Q: Which residue stands out at this site on the HTH arsR-type domain-containing protein from Dellaglioa algida?

A: A target phenylalanine, met by all three helices of a 73-residue minibinder. Every structure here, and every gain, loss or tie, is computed rather than measured.

Q: The target sequence is: MEAEELEPRQSEALQEFISNLDILNALADEKRQRLIILLGSRYQRELTVSELVDRMSLSQPAVSHHLKVLKDVGLIDFKQTGLKRFYFLTPDKTLNRLEHLIKMIREGEKLKED

The starting binder is: QASLKSIMEELAKKAGKKAVEEFLKEIAEKLEQFLSSWKSNKSGDEEEWLKALAELASEIIKKIAKLAKAAKQ

Folding the sequences together gives this model.
Amino acid sequence: MEAEELEPRQSEALQEFISNLDILNALADEKRQRLIILLGSRYQRELTVSELVDRMSLSQPAVSHHLKVLKDVGLIDFKQTGLKRFYFLTPDKTLNRLEHLIKMIREGEKLKED
Amino acid sequence: QASLKSIMEELAKKAGKKAVEEFLKEIAEKLEQFLSSWKSNKSGDEEEWLKALAELASEIIKKIAKLAKAAKQ
């Protein structure tokens, strides 16, 4: 079972991949997928919690929970204007996490090929 | 969430070093393909972003399934 251990850098790359599974988990929920679709609409790209609640048929606490999950993994963010939060997609944060993961995997491979 | 992380750690241990190395190589290839496709799409079409992300997730799930098959060996 443990006859062959990963090189330290490959073990680190695996752990980095595992830490990014939160993105998959955030996307695995139908309501969160709908939130992303609404925020990705070409016609309105920033929405308040109230606007999302109106379109989701969910309670405001439920919508707010889903938004927090998406924000925590870097798929969305908000800008505060007065008492309102305007949510929007943040693909650059997700891309940065994925680029870091690629770097870690490729660095682990580099040692093996030496 | 915690369940998924625990499952991945278990699969990696059972599948062995060579299978995990191939898994990581394949993951990096899919991520690089996704990022290249994303960067070439300068329009910023959010529907295309969601579609590309869903396809990436599907590909990652396929690689996890392949690793799980190796873990059963």

Each mutant alters the template, meaning the best binder so far. Explain what Leu31Phe/Leu53Tyr does to binding.

A: It impairs predicted binding. Binder Phe31 keeps leucine's contacts with target Leu98, Leu101 and Ile102 and reaches Phe17, that central phenylalanine. Binder Tyr53 adds a hydrogen bond to the target's Leu24 backbone. Yet binder Met8 and Val20 lose hydrophobic contacts, so the larger rings may disturb the fit nearby.

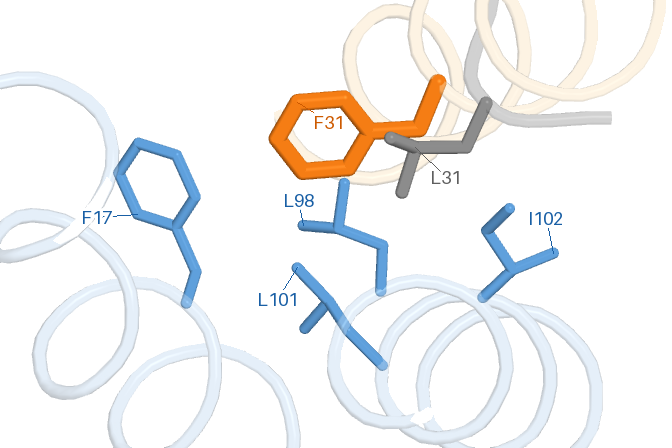
Leu31Phe beside target Phe17, Leu98, Leu101 and Ile102, with the old side chain gray, the new orange and target residues blue. Dashes in these pictures mark polar contacts in a single prediction; the description keeps to bonds found in a majority of the models.

Q: True or false: Gln1His/Lys18Glu would outperform the template.

A: False, they are predicted to tie. Binder His1 only grazes target Asp22, and position 18 gives up a faint contact with target Glu4. Both seem peripheral.

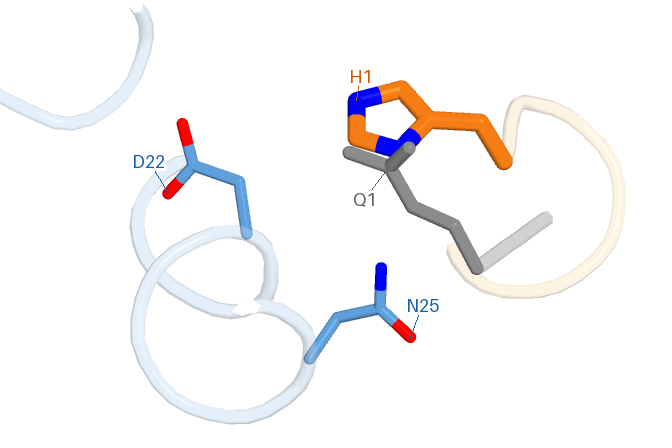
Gln1His near target Asp22 and Asn25.

Q: What does Met8Trp/Phe23Tyr do to binding?

A: It greatly weakens predicted binding. Binder Trp8 meets the same target Phe17, Ile18 and Leu21 as methionine, but Tyr23 loses its hold on target Phe17, and binder Lys17 loses its salt bridge to target Glu7. Either tryptophan's bulk or tyrosine's hydroxyl could suit this greasy patch poorly.

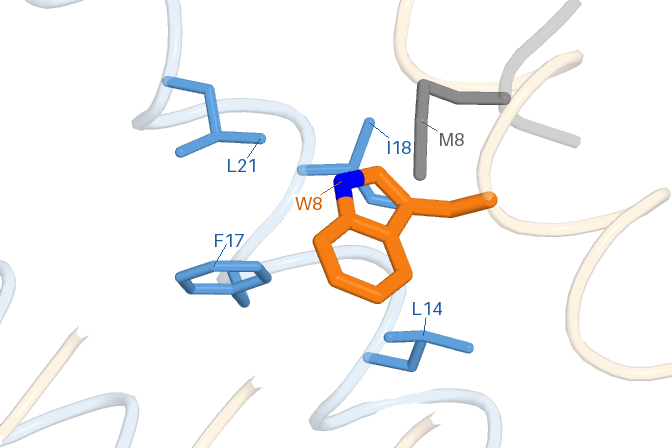
Met8Trp with target Phe17, Ile18 and Leu21.

Q: Suppose someone swapped in Lys5Arg/Glu29Lys. Would that be an upgrade?

A: No, the prediction is a wash. In helix 1, Arg5 still lies against target Ile18 and adds a hydrogen bond to Gln15. Binder position 29 just brushes target Arg106 with either charge.

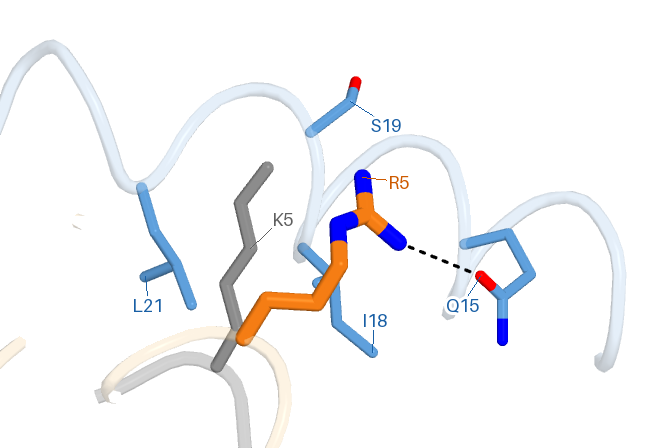
Lys5Arg near target Gln15 and Ile18.

Q: Explain what Lys5Arg does alone.

A: It leaves predicted binding essentially unchanged, despite hydrogen bonds to target Gln15 and Ser19. Such bonds may merely replace ones to water. The starting binder remains the template.

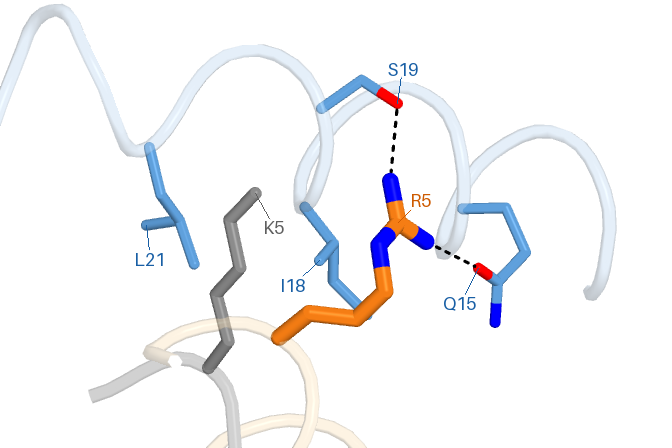
Lys5Arg with target Gln15, Ile18 and Ser19.

Q: True or false: Ala28Arg/Ala54Leu would beat the template.

A: True, it is predicted to win, and becomes the template. In helix 2, Arg28 keeps alanine's contacts with target Ile105 and Arg106 and forms a salt bridge with Glu109, despite Arg106's like charge. In helix 3, Leu54 reaches target Gln33, where alanine had no steady partner. Either extension could account for the gain.

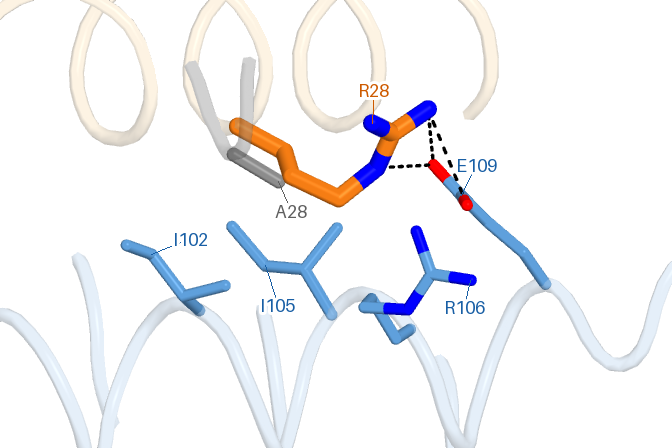
Ala28Arg with target Ile105, Arg106 and Glu109.

Q: What does Leu35Tyr/Ile60Arg do?

A: It sharply weakens predicted binding, and the binder can no longer be placed reliably. Binder Leu35 lay against target Glu99 and Ile102, and Ile60 against target Phe17. A charge beside that ring may be costly, though the new contacts are unknown.

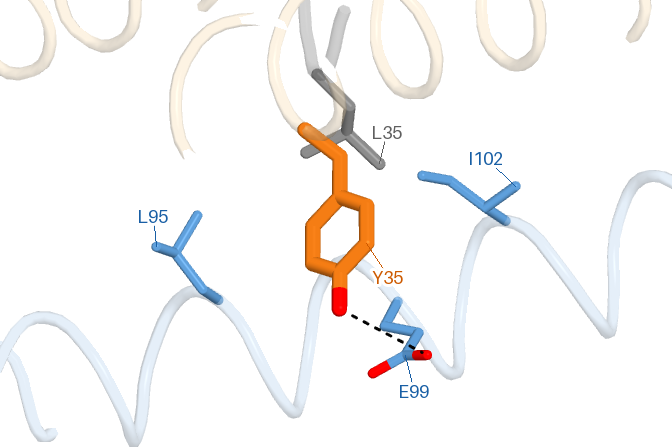
Leu35Tyr near target Leu95, Glu99 and Ile102.

Q: Would swapping in Ala12Trp/Phe23Pro be an upgrade?

A: No, a large predicted downgrade. Binder Trp12 still touches target Leu14, but Pro23 loses target Phe17. The binder shifts, and its Lys17 leaves target Glu4, Leu6 and Glu7. Proline lacks a backbone amide hydrogen and may distort helix 2, though tryptophan's bulk could also contribute.

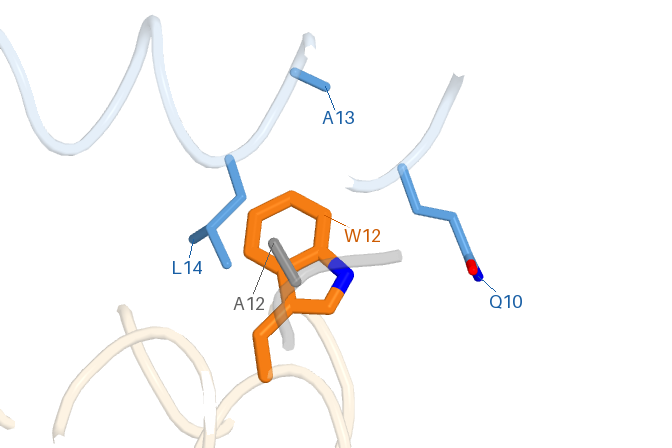
Ala12Trp beside target Ala13 and Leu14.

Q: Explain what Met8Leu does to binding.

A: It leaves predicted binding about the same. Leucine covers target Phe17, Ile18 and Leu21 as methionine does, so either medium-sized hydrophobic residue seems adequate. The template keeps Met8.

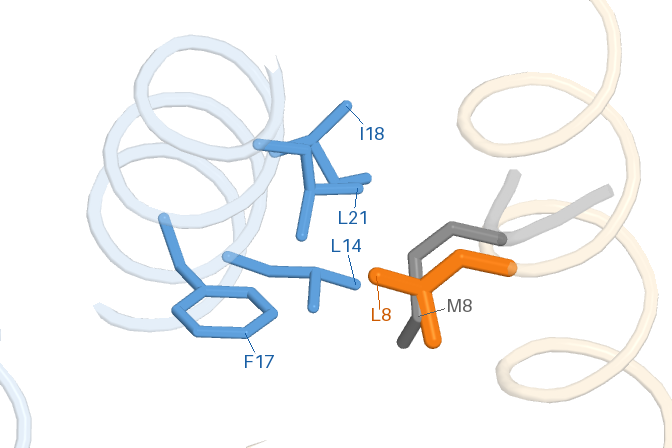
Met8Leu with target Phe17, Ile18 and Leu21.

Q: True or false: Leu4His/Leu31Trp would outperform the template.

A: False, it is predicted to fall far behind. Binder position 4 trades hydrophobic target Leu21 for polar Asn25. Binder Trp31 retains target Leu98, Leu101 and Ile102, but may be too large for the space among them.

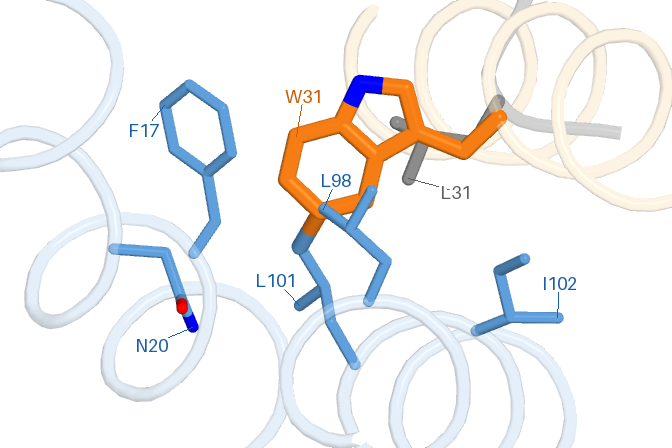
Leu31Trp among target Leu98, Leu101 and Ile102.

Q: What does Leu31Tyr/Leu56His do to binding?

A: It weakens predicted binding. Binder Tyr31 keeps those same neighbors, His56 loses leucine's light touch on target Leu98, and binder Glu21 loses a hydrogen bond to target Gln10. Phenylalanine, tryptophan and tyrosine at 31 all accompany losses, suggesting that leucine fits better, but each comes with another mutation.

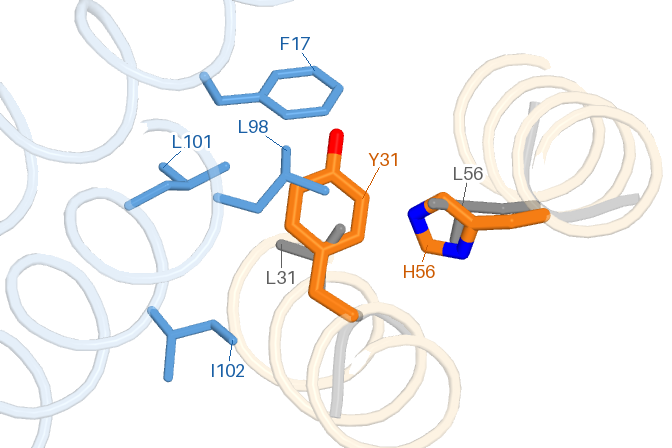
Leu31Tyr/Leu56His near target Phe17, Leu98, Leu101 and Ile102.

Q: Suppose someone swapped in Val20Lys/Glu21Leu. An upgrade?

A: Yes, a predicted upgrade, and both join the template. Binder Lys20 keeps valine's contact with target Leu6 but drops Leu14, which binder Phe23 picks up. Binder Leu21 gives up glutamate's hydrogen bond to target Gln10, stays against that residue and also reaches Leu6. Better covering of this loop leucine may outweigh the lost bond, though neither mutation is isolated.

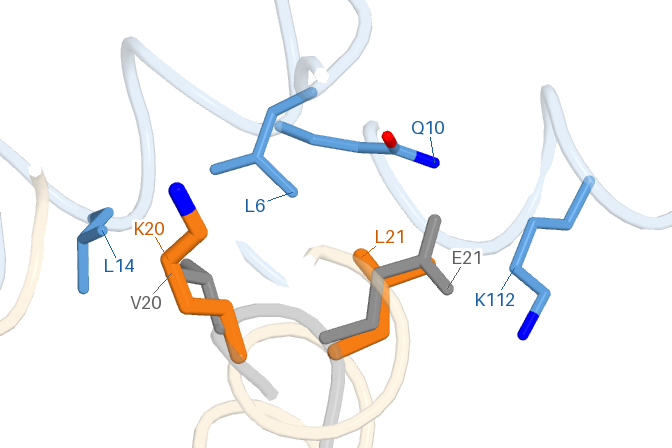
Glu21Leu and Val20Lys with target Leu6, Gln10 and Leu14.

Q: Explain what Lys17Arg/Leu50Phe does.

A: Predicted binding barely moves. Binder Arg17 keeps target Glu5 but loses Glu4 and Leu6, while Phe50 adds target Leu27 to leucine's partners, Gln33, Ile36 and Ile37. The effects may cancel, or both be small.

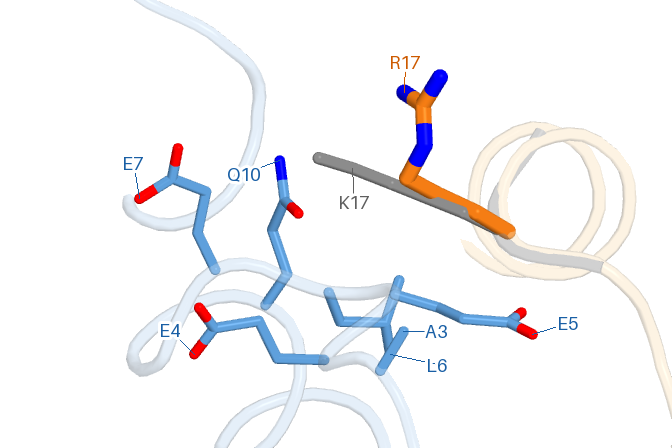
Lys17Arg beside target Glu4, Glu5 and Leu6.

Q: True or false: Ala57Lys would outperform the template.

A: True, by prediction, so Lys57 is carried forward. Both side chains touch target Leu24, and binder Leu35 gains target Leu98. Lysine's long hydrocarbon stem may cover Leu24 better, but no new salt bridge appears, and the contacts don't fully explain the gain.

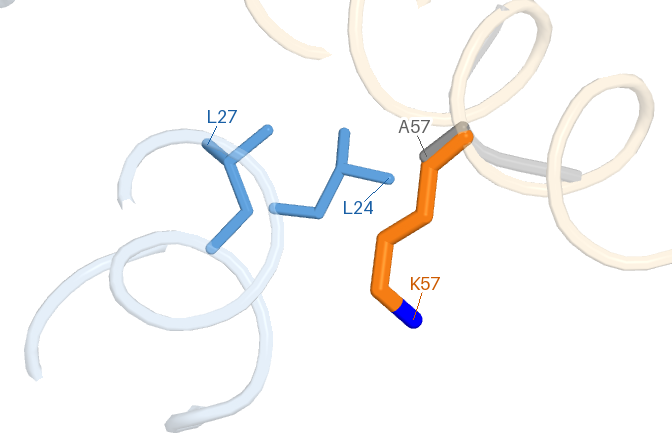
Ala57Lys near target Leu24 and Leu27.

Q: What does Leu53Thr do to binding?

A: It weakens predicted binding greatly. Threonine still touches target Leu27, but binder Glu46 loses target Pro91, and binder Glu47 loses its backbone hydrogen bond to target Gly40. Shorter, more polar and less suited to a helix, threonine probably seats helix 3 poorly. With the earlier tyrosine mutant also losing, leucine's size and shape seem to matter.

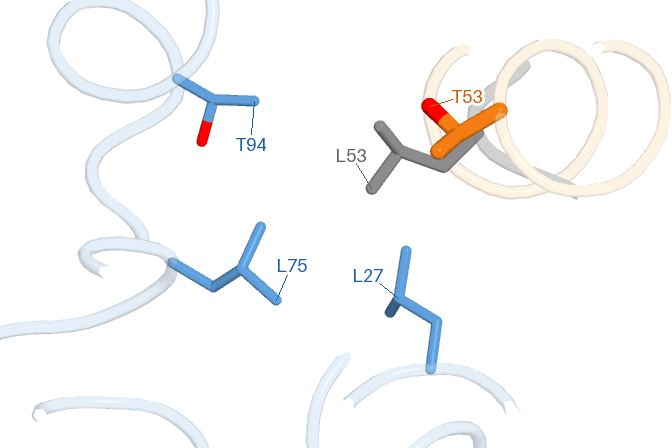
Leu53Thr with target Leu27, Leu75 and Thr94.

Q: Would swapping in Leu35Ile be an upgrade?

A: No, a predicted downgrade. Isoleucine keeps target Leu98 and Glu99 but loses Leu95, and binder Glu47 again loses its bond to target Gly40. The two side chains are isomers, so shape is the likely cause: isoleucine branches closer to the backbone.

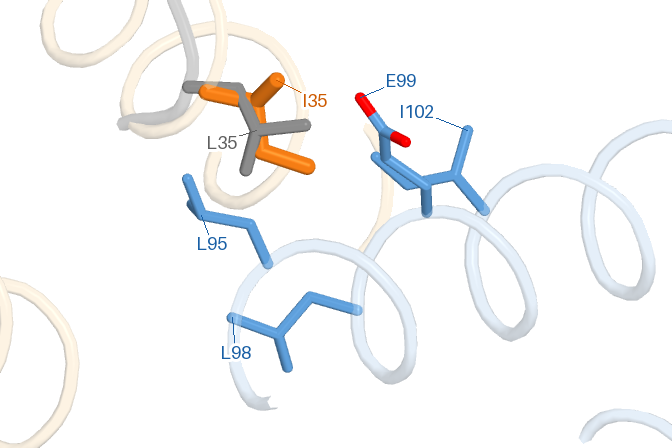
Leu35Ile with target Leu95, Leu98 and Glu99.

Q: Explain what Leu21Tyr/Lys57Glu does to binding.

A: It impairs predicted binding. Binder Tyr21 keeps target Gln10 and Lys112 but exchanges Leu6 for Glu109. Binder Glu57 still meets target Leu24, now with the opposite charge. Less cover for target Leu6, the charge reversal, or both could be responsible.

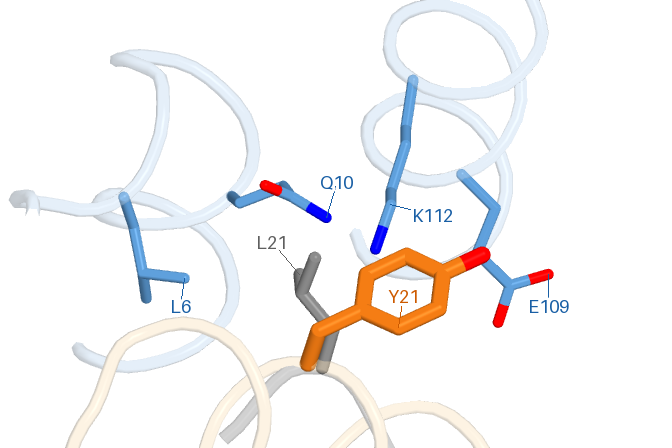
Leu21Tyr with target Leu6, Gln10, Glu109 and Lys112.

Q: True or false: Lys25Tyr/Glu32Asp would beat the template.

A: False, it is predicted to do far worse, with no dependable binding arrangement. Binder Lys25 only skimmed target Glu109, whereas Glu32 rested on target Ile102 and formed a salt bridge with Arg106. Aspartate may be too short for both jobs, though tyrosine's part is unknown.

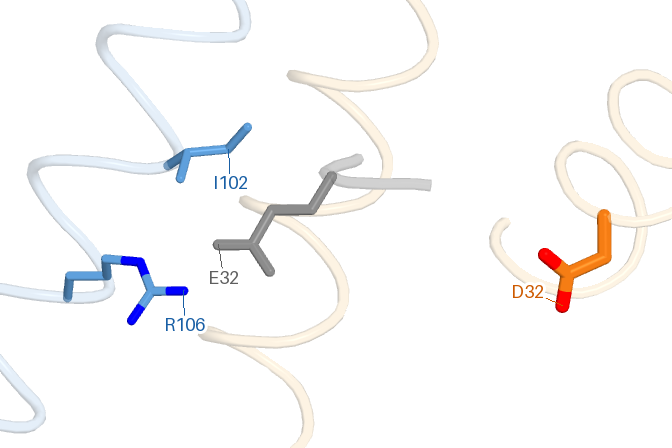
Glu32Asp, laid onto the template's pose, near target Ile102 and Arg106.

Q: What does Trp49Phe/Leu54Ile do to binding?

A: It strongly weakens predicted binding, and the binder shifts. Binder Trp49 spanned target Leu89, Pro91, Thr94 and Leu95, while Phe49 keeps only Thr94 and picks up Leu98. Binder Ile54 loses target Gln33. The smaller ring may underfill its site, but isoleucine could share the blame.

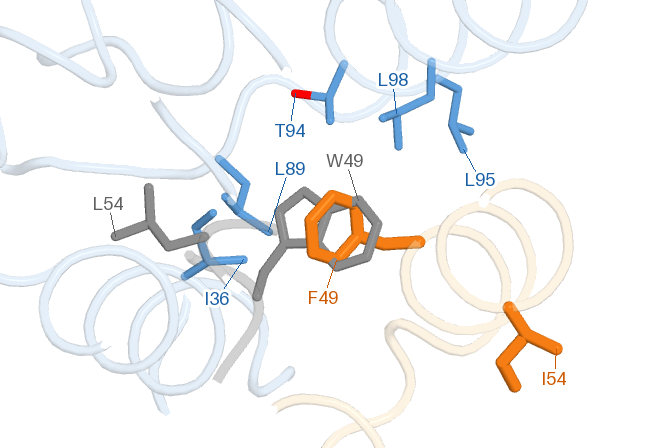
Trp49Phe/Leu54Ile near target Leu89, Thr94, Leu95 and Leu98, with the old binder laid onto the new pose.

Q: Which design is best overall?

A: The one carrying Val20Lys/Glu21Leu/Ala28Arg/Ala54Leu/Ala57Lys. It is predicted to bind far better than the start, with a confidently modelled interface.

Its sequence is: QASLKSIMEELAKKAGKKAKLEFLKEIREKLEQFLSSWKSNKSGDEEEWLKALLELKSEIIKKIAKLAKAAKQ

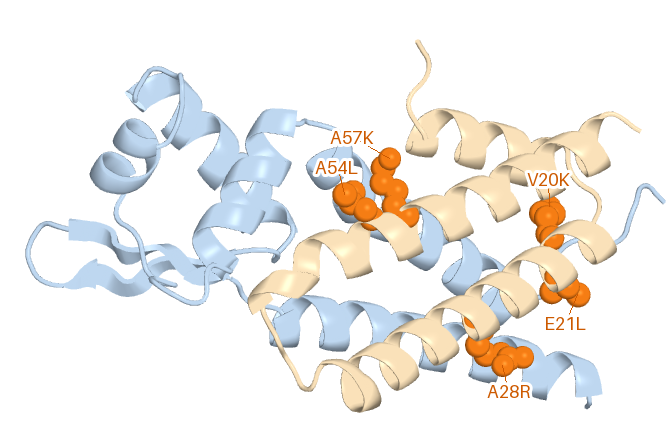
The final complex, target pale blue and binder pale orange, with side chains that differ from the start as orange spheres.

Q: What does this target want from a binder?

A: The predictions favor a closely fitted hydrophobic center. Binder Phe23, Ile27, Ile60, Ile64 and methionine or leucine at 8 surround target Phe17. Binder Leu31 and Leu35 line the target helix running from Leu95 to Ile102, Leu53 meets target Leu27, and the broad ring of Trp49 lies by target Pro91. Leucines 35 and 53 have the clearest support, since changing either alone lowers predicted binding.

Around that center, they favor side chains with reach: binder Arg28 toward target Glu109, Glu32 toward target Arg106, Lys20 and Leu21 over target Leu6, Leu54 at target Gln33, and Lys57 at target Leu24. Of these, only Lys57 is shown to help on its own.

They disfavor threonine at binder position 53 and isoleucine at 35. On the weaker evidence of paired mutations, they also disfavor aromatic rings at 31, tyrosine or proline at 23, arginine at 60 and shorter side chains at 32 or 49. Extra hydrogen bonds from binder position 5 bring no predicted gain.